# Mutating a minibinder against a bacterial PIN domain-containing protein

The target is a bacterial PIN domain-containing protein.

Target sequence: MSYLLDTHVFLWALSNPDRIRSEIRALILNPLYPVFISAISAVEISIKQTLGKLQAPNNLEQEIEKRGFQTLALEYRHGARLRHLPNHHQDPFDRLLLAQALEESLTLITHDKKLTSYSAKVLLT

Starting binder sequence: SLLKDAENENDAYIALMRKNGFGEQLDKILKVQPEAMKDPEGKVDKSEARKENREISKVLDKQFAAYKKEHGKDKTFEEFAASQ

The two are predicted to dock like this:
């Protein structure tokens, strides 16, 4: 199985790993499980940090590389997949991350319980 | 559960790596996780273990794709691993 971290879980993995459930943390740290960080998260961090709504470390690219995470580009088909998602969720970044995970056959790891209602391929932490 | 499904798939992957001559590489890769759990804030470098696993995974994915082409698109990775 391959995994996509939502933006908050990614930041927790860097700075507050104890906020991640121990079973999920063991999974993220296991080199046999591919872990992806989306370009969508880079956009979310940039926008929300400028607005004062999120704080993030300065060296995100180094931290991604050191942990052996892979970056995942945003493609047109990821945005297009939003049309197939129910429109109950307000956060466009979480909806895009879920759409990307579905399109790429990734399991999304998230702290947002509302996302578990969209797919069986969502791991709540 | 997804965690149990992940464990079962991981066990099949481990067994397949050993059968395909990657056992020594696997043992080196697996040592990284317990060290990283004791230092989750990233002092243990995981990048080389993940890069090596990624290369092995490419080899095994090609074999699995060939297996599905021969035996049916509905075959699971666990079925592939058991057949080896």
């Amino acid at each position: 199985m391959s995994y996509l971290l939502d933006t908050h879980v990614f930041l927790w993995a860097l700075s507050n790993p104890d906020r991640i459930r121990s079973e999920i943390r063991a999974l993220i740290l296991n080199p046999l499980y591919p872990v992806f960080i989306s370009a969508i998260s880079a956009v979310e961090i940039s926008i929300k940090q400028t607005l004062g709504k999120l704080q993030a470390p300065n060296n995100l690219e180094q931290e991604i590389e050191k942990r052996g995470f892979q970056t995942l580009a945003l493609e047109y088909r990821h945005g297009a997949r939003l049309r197939h998602l129910p429109n109950h969720h307000q956060d466009p970044f979480d909806r895009l991350l879920l759409a990307q995970a579905l399109e790429e056959s990734l399991t999304l790891i998230t702290h947002d319980k509302k996302l578990t209602s969209y797919s069986a391929k969502v791991l709540l932490t | 559960s997804l965690l149990k499904d992940a464990e079962n798939e991981n066990d099949a992957y481990i067994a397949l790596m050993r059968k395909n001559g990657f056992g020594e590489q696997l043992d080196k890769i697996l040592k990284v996780q317990p060290e990283a759990m004791k230092d989750p804030e990233g002092k243990v470098d995981k990048s080389e273990a993940r890069k090596e696993n990624r290369e092995i995974s490419k080899v095994l994915d090609k074999q699995f794709a060939a297996y599905k082409k021969e035996h049916g698109k509905d075959k699971t990775f666990e079925e592939f691993a058991a057949s080896q």

All structures and binding effects described here are computed, and none has been measured.

## Candidate 1

What's the binding verdict on mutating the binder's Arg54 to His?

Prediction: Very unfavorable, with much weaker binding expected. In the starting design, Arg54 on helix 3 rests against the target's Gln70. The shorter His may be unable to reach as far, but the complex cannot be modelled reliably, so the cause is uncertain. The starting design remains the running best.

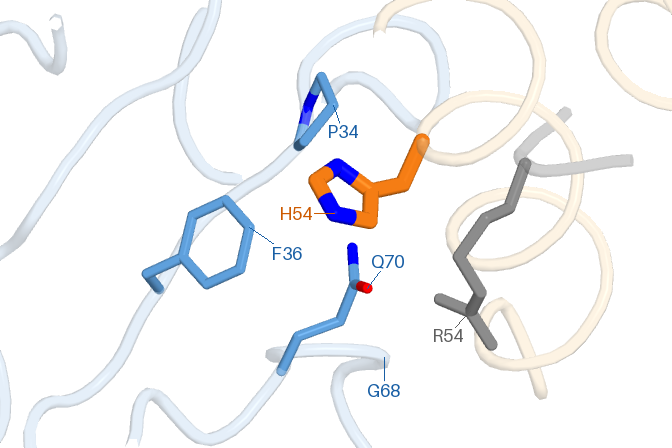
Arg54 to His near the target's Gly68 and Gln70, with the old side chain in gray, the new one in orange and target residues in blue. Only one of the repeated predictions is pictured each time, with dashes for its possible hydrogen bonds; only those that persist from model to model count as bonds in the text.

## Candidate 2

Does the Gln33 to Tyr variant of the binder hold the target more tightly than the running best?

Prediction: No, binding is essentially unchanged. Gln33, on helix 2, hydrogen-bonds to the backbone of the target's Ala26 and lies against its Leu29 and Asn30. Tyr gives up that bond but extends to the target's Pro31, while the binder's Met37 and Lys46 lose some contact. Gains and losses may cancel, and the mutation is not kept.

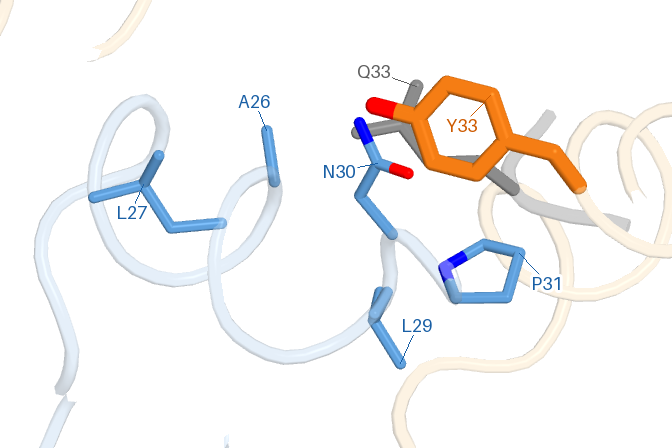
Gln33 to Tyr beside the target's Ala26, Leu29, Asn30 and Pro31.

## Candidate 3

How would you describe the impact of the binder's Lys46 to Leu mutation on binding?

Prediction: Strongly positive, most likely. Lys46, on helix 3, touches the target's Leu29 and Arg67 and forms a backbone-to-backbone hydrogen bond with its Lys66. It also places a positive charge close to the positive Arg67. Leu preserves the contacts and the bond without that charge, so the gain plausibly comes from relieved repulsion and a more hydrophobic fit. This candidate becomes the running best.

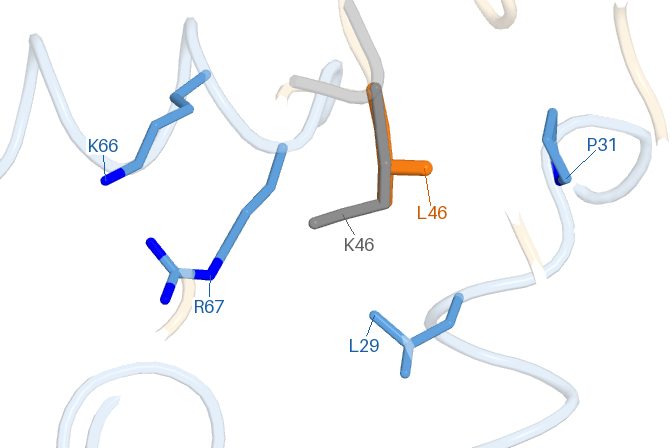
Lys46 to Leu among the target's Leu29, Lys66 and Arg67.

## Candidate 4

Does mutating the binder's Asn10 to Leu compromise binding relative to the running best?

Prediction: No, it's an improvement. Asn10, on helix 1, touches only the target's Tyr33, whereas Leu reaches the target's Leu32 as well. A nonpolar side chain probably suits these hydrophobic loop residues better than a small polar amide does. Leu10 joins Leu46 in the running best.

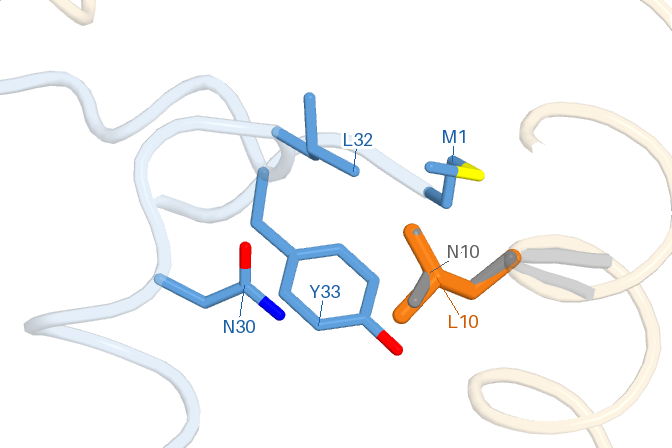
Asn10 to Leu next to the target's Leu32 and Tyr33.

## Candidate 5

What does the binder's Arg50 to Trp mutation do to the strength of the complex?

Prediction: Weakens it greatly. From helix 3, Arg50 hydrogen-bonds to the target's backbone at Ile28, Asn30, Tyr33 and Arg67, and lies against its Pro31, Gly68 and Phe69. Trp bonds only to the Gly68 backbone and leans on Gly68 and Gln70, while the binder's Arg54 loses its hold on both. Arginine's guanidinium group can donate hydrogen bonds in several directions, which an indole ring cannot, and this probably explains the loss. Arg50 stays.

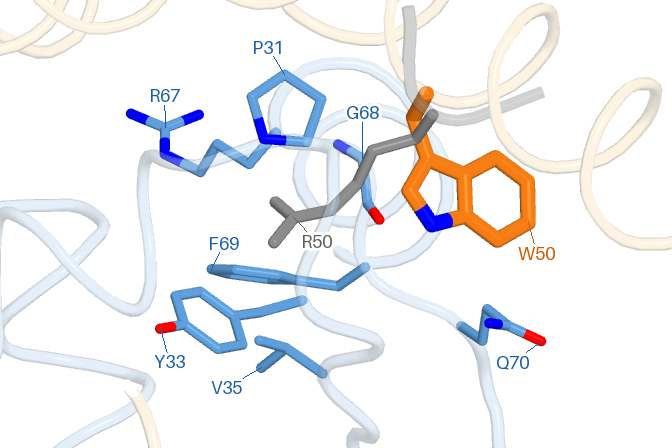
Arg50 to Trp among the target's Pro31, Tyr33, Arg67, Gly68 and Gln70.

## Candidate 6

Could changing the binder's Glu9 to Ile give it a tighter hold on the target?

Prediction: No, the hold stays similar. Both side chains reach from helix 1 to the target's Met1, and elsewhere the binder's Arg50 slips off the target's Phe69. Ile finds no new partner, which suggests that hydrophobicity alone adds little here. Glu9 is retained.

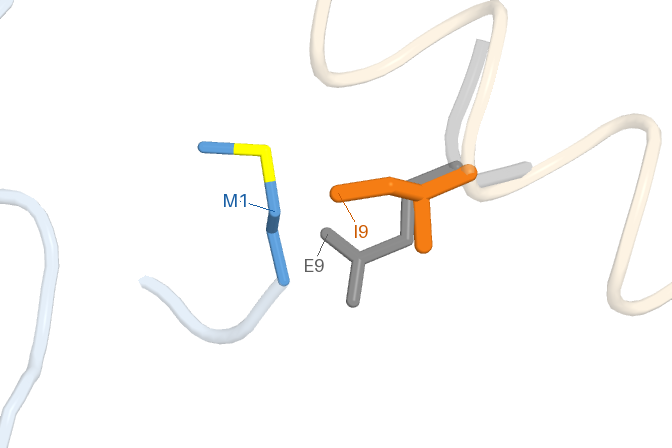
Glu9 to Ile beside the target's Met1.

## Candidate 7

What's the binding verdict on mutating the binder's Lys43 to Glu?

Prediction: Indifferent, with no real change. A negative charge might be expected to attract the target's Lys66, but this position, in the loop before helix 3, only grazes that residue before and after the mutation. The pair is probably too loosely associated for charge to matter. The running best is unchanged.

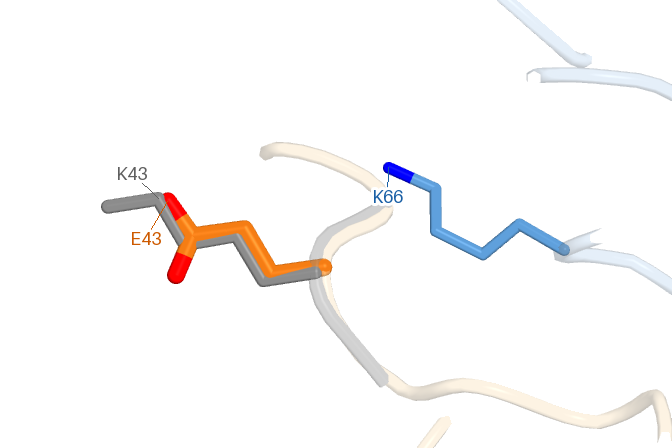
Lys43 to Glu near the target's Lys66.

## Candidate 8

Does a binder carrying both Gln33 to Glu and Ala36 to Leu bind the target more tightly than the running best?

Prediction: No, binding is weaker. On helix 2, Gln33 bonds to the backbone of the target's Ala26 and touches its Leu29 and Asn30, while Ala36 also meets Leu29. Neither replacement stays in contact, and the binder's Met37 comes away from the target's Arg25 and Ala26. Glu lacks the amide's hydrogen-bond donor and Leu may be too bulky, but their effects cannot be separated. Both are dropped.

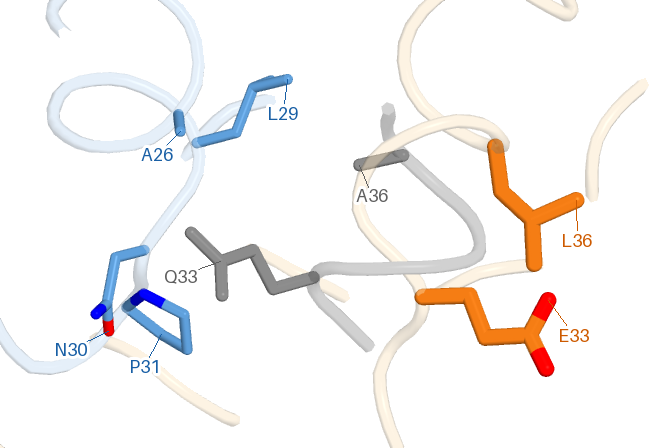
Gln33 to Glu and Ala36 to Leu, with the target's Ala26, Leu29, Asn30 and Pro31.

## Candidate 9

How would you describe the impact of the binder's Asp39 to Ile mutation on binding?

Prediction: Strongly negative, most likely. Asp39, in the loop after helix 2, only brushes the target's Arg25. Ile makes no lasting contact, and the binder's Met37 also loses Arg25. These small changes hardly explain so large a drop, though Asp may help shape the loop or attract Arg25 from a distance. Asp39 stays.

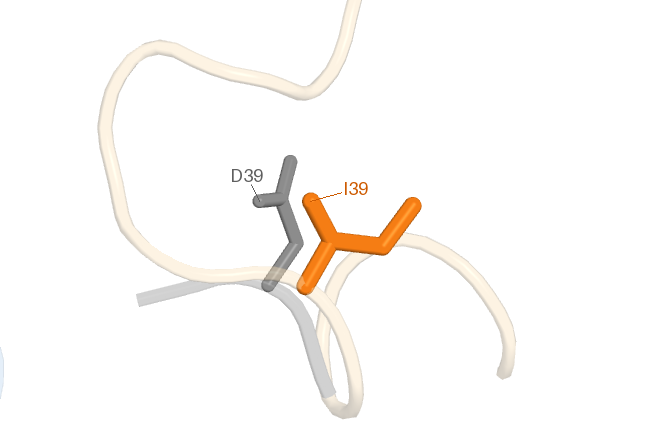
Asp39 to Ile, with no target residue near enough to be drawn.

## Candidate 10

Does mutating the binder's Asp45 to Gln compromise binding relative to the running best?

Prediction: Yes, it compromises it severely. Asp45, in the loop just before helix 3, sits against the target's Lys66, whereas Gln has no stable partner. The binder also shifts: its Tyr13 and Leu30 leave the target's Leu32, its Gln33 loses the bond to the target's Ala26, and its Lys43 approaches the similarly charged target Arg67. The short, acidic side chain may help seat the loop beside this positive patch. Asp45 is retained.

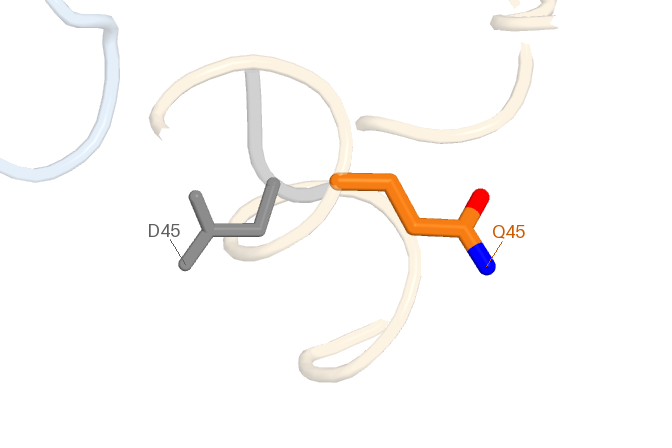
Asp45 to Gln, with the old binder laid onto the new pose and no target residue close enough to show.

## Candidate 11

What do Leu10 to His and Arg50 to Lys, made together in the binder, do to the strength of the complex?

Prediction: They weaken it. His10 still touches the target's Leu32 and Tyr33, although it is more polar than Leu. Lys50 keeps the positive charge, but of arginine's bonds to the target backbone only that to Ile28 survives. The binder's Asn53 and Arg54 also lose hydrogen bonds. The thinner network is a plausible cause, but His10 may contribute, and neither mutation is kept.

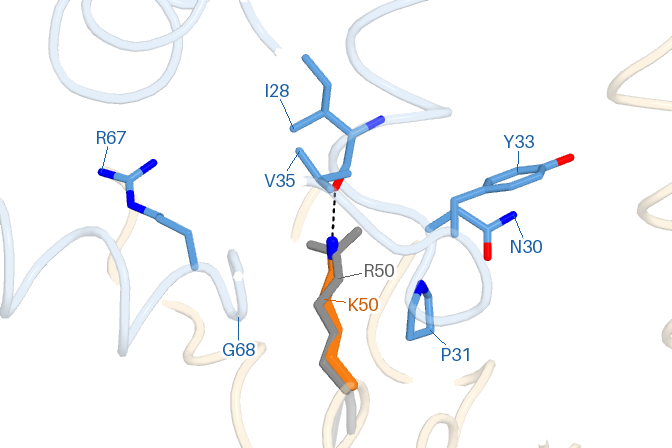
Arg50 to Lys among the target's Ile28, Asn30, Pro31, Tyr33, Arg67 and Gly68.

## Candidate 12

Could Glu9 to Trp together with Gln33 to Tyr give the binder a tighter hold on the target?

Prediction: Yes, a tighter hold. Trp9 keeps Glu's contact with the target's Met1 and also reaches the target's Tyr33. The binder's own new Tyr33 adds the target's Pro31 to Leu29 and Asn30, and this time preserves the bond to the Ala26 backbone. The binder's Ala36 and Met37 lose some contact.

Broader coverage by the aromatic rings may explain the gain. Gln33 to Tyr alone made little predicted difference in an earlier design, but Trp9 has not been tried alone, so the credit goes to the pair. Both enter the running best.

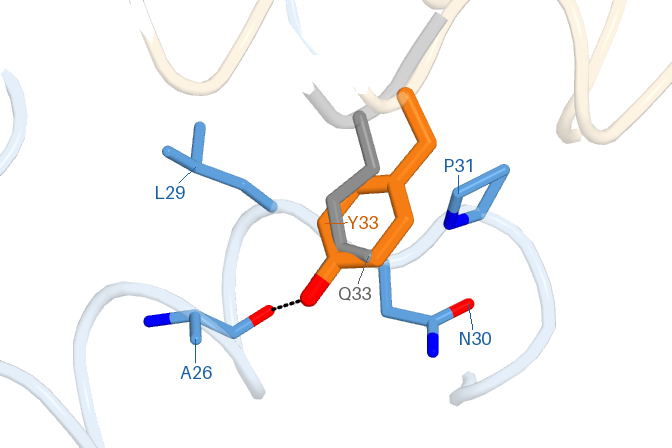
Gln33 to Tyr against the target's Ala26, Leu29, Asn30 and Pro31.

## Candidate 13

What's the binding verdict on combining Tyr33 to Leu with Arg50 to Ile in the binder?

Prediction: Very unfavorable, with much weaker binding expected. In the running best, both residues hydrogen-bond to the target's backbone and touch its Pro31. Neither Leu nor Ile has a side chain able to form such bonds. No dependable model of the complex emerges, so the new contacts and each mutation's share of the loss are unknown. Both are discarded.

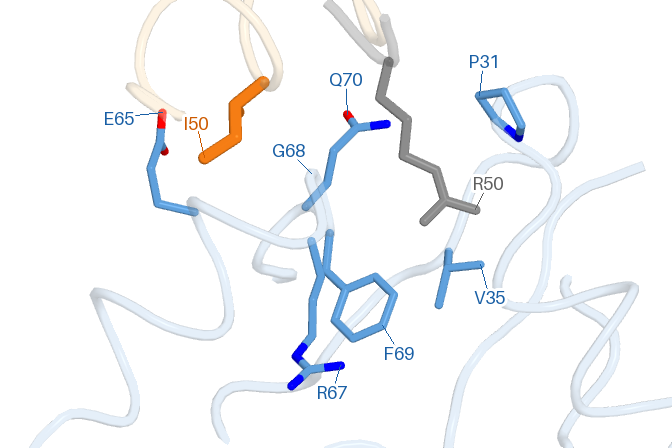
Arg50 to Ile near the target's Pro31, Arg67, Gly68 and Phe69, with the variant laid onto the earlier design's pose.

## Candidate 14

Does a binder with both Leu2 to Glu and Leu26 to Glu bind the target more tightly than the running best?

Prediction: No, binding is essentially unchanged. Leu2, on helix 1, lies along the target's Lys121, Val122 and Leu123, of which Glu keeps only Leu123. Leu26, on helix 2, touches the target's Leu32, which Glu does not. Meanwhile the binder's Met17 picks up Leu32, and its Leu30 and Ala49 meet the target's Pro31, perhaps making up for the lost hydrophobic contact. Neither mutation is adopted.

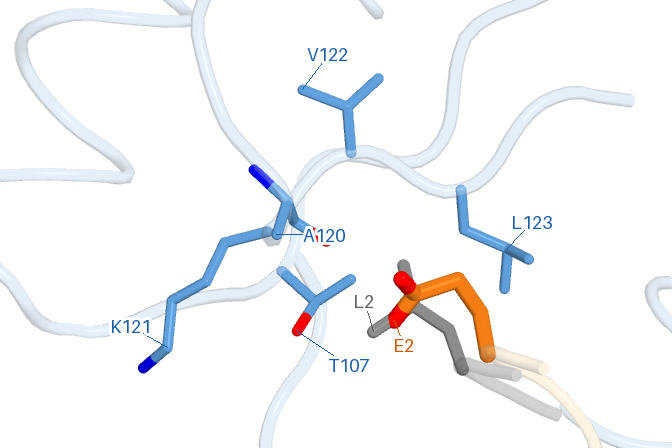
Leu2 to Glu beside the target's Lys121, Val122 and Leu123.

## Candidate 15

How would you describe the impact of Arg50 to Trp on binding when it is made in the present running best?

Prediction: Strongly negative, most likely. The binder again loses arginine's bonds to the target backbone at Ile28, Asn30, Tyr33 and Arg67. Trp instead bonds to the backbone of the target's Glu65 and rests on Glu65, Gly68 and Gln70, while the binder's Ser47 loses its backbone bond to the target's Lys66. The aromatic residues now at binder positions 9 and 33 apparently cannot compensate. Arg50 stays.

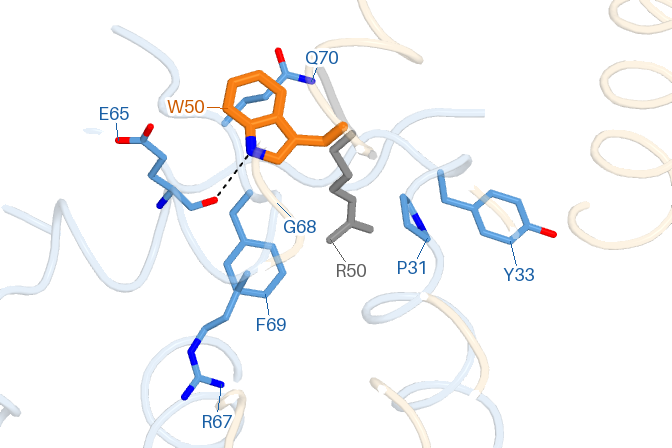
Arg50 to Trp among the target's Glu65, Arg67, Gly68 and Gln70.

## Candidate 16

Does mutating the binder's Leu10 to Met compromise binding relative to the running best?

Prediction: No, it matches it. Met touches the target's Leu32 and Tyr33 just as Leu does, and the binder's Ala36 regains contact with the target's Leu29. Either nonpolar side chain seems to suit this spot, and Leu10 is retained.

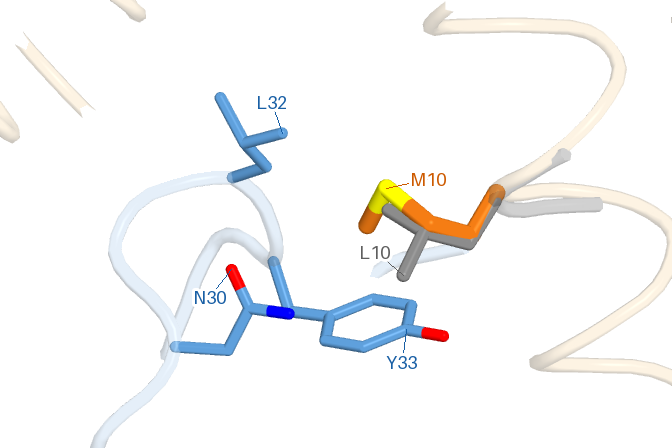
Leu10 to Met next to the target's Leu32 and Tyr33.

## The final design

The overall best is candidate 12, which carries Glu9 to Trp, Asn10 to Leu, Gln33 to Tyr and Lys46 to Leu. Its interface is modelled with confidence, and it is predicted to bind far better than the starting design.

Final binder sequence: SLLKDAENWLDAYIALMRKNGFGEQLDKILKVYPEAMKDPEGKVDLSEARKENREISKVLDKQFAAYKKEHGKDKTFEEFAASQ

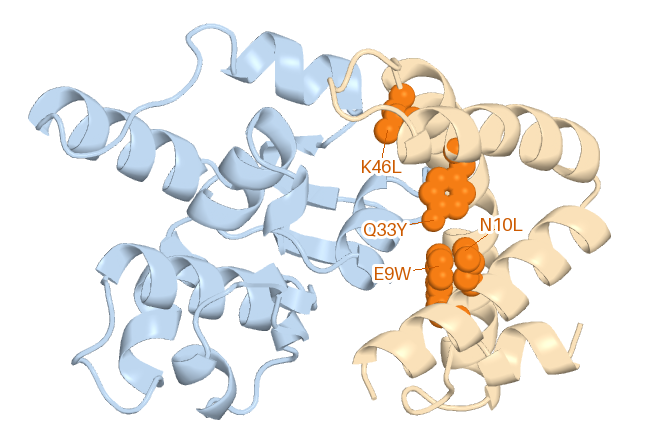
The whole final complex, with the target in pale blue, the binder in pale orange and the side chains that differ from the start as orange spheres.

## What this target wants from a binder

The predictions favor nonpolar coverage of the target's Pro31, Leu32 and Tyr33. Leu or Met suits binder position 10, alongside Tyr13, Ile14, Ile29 and Leu30. Trp9 and the binder's Tyr33 are favored as a pair, while positions 2 and 26 tolerate Glu together.

They also favor Arg at binder position 50, where it bridges target backbone groups from Ile28 to Tyr33 and at Arg67. Every candidate that replaces it is predicted to bind more weakly, although only Trp is tried alone. Beside the target's positive Lys66 and Arg67, the preferred binder residues are an uncharged, hydrophobic Leu46 and an acidic Asp45.

The changes to avoid in the binder, by these predictions, are Lys at position 46, replacement of Arg50, Arg54 to His, Asp39 to Ile, Asp45 to Gln, and Glu33 combined with Leu36. Even a residue with little direct contact, such as Asp39, can be costly to change.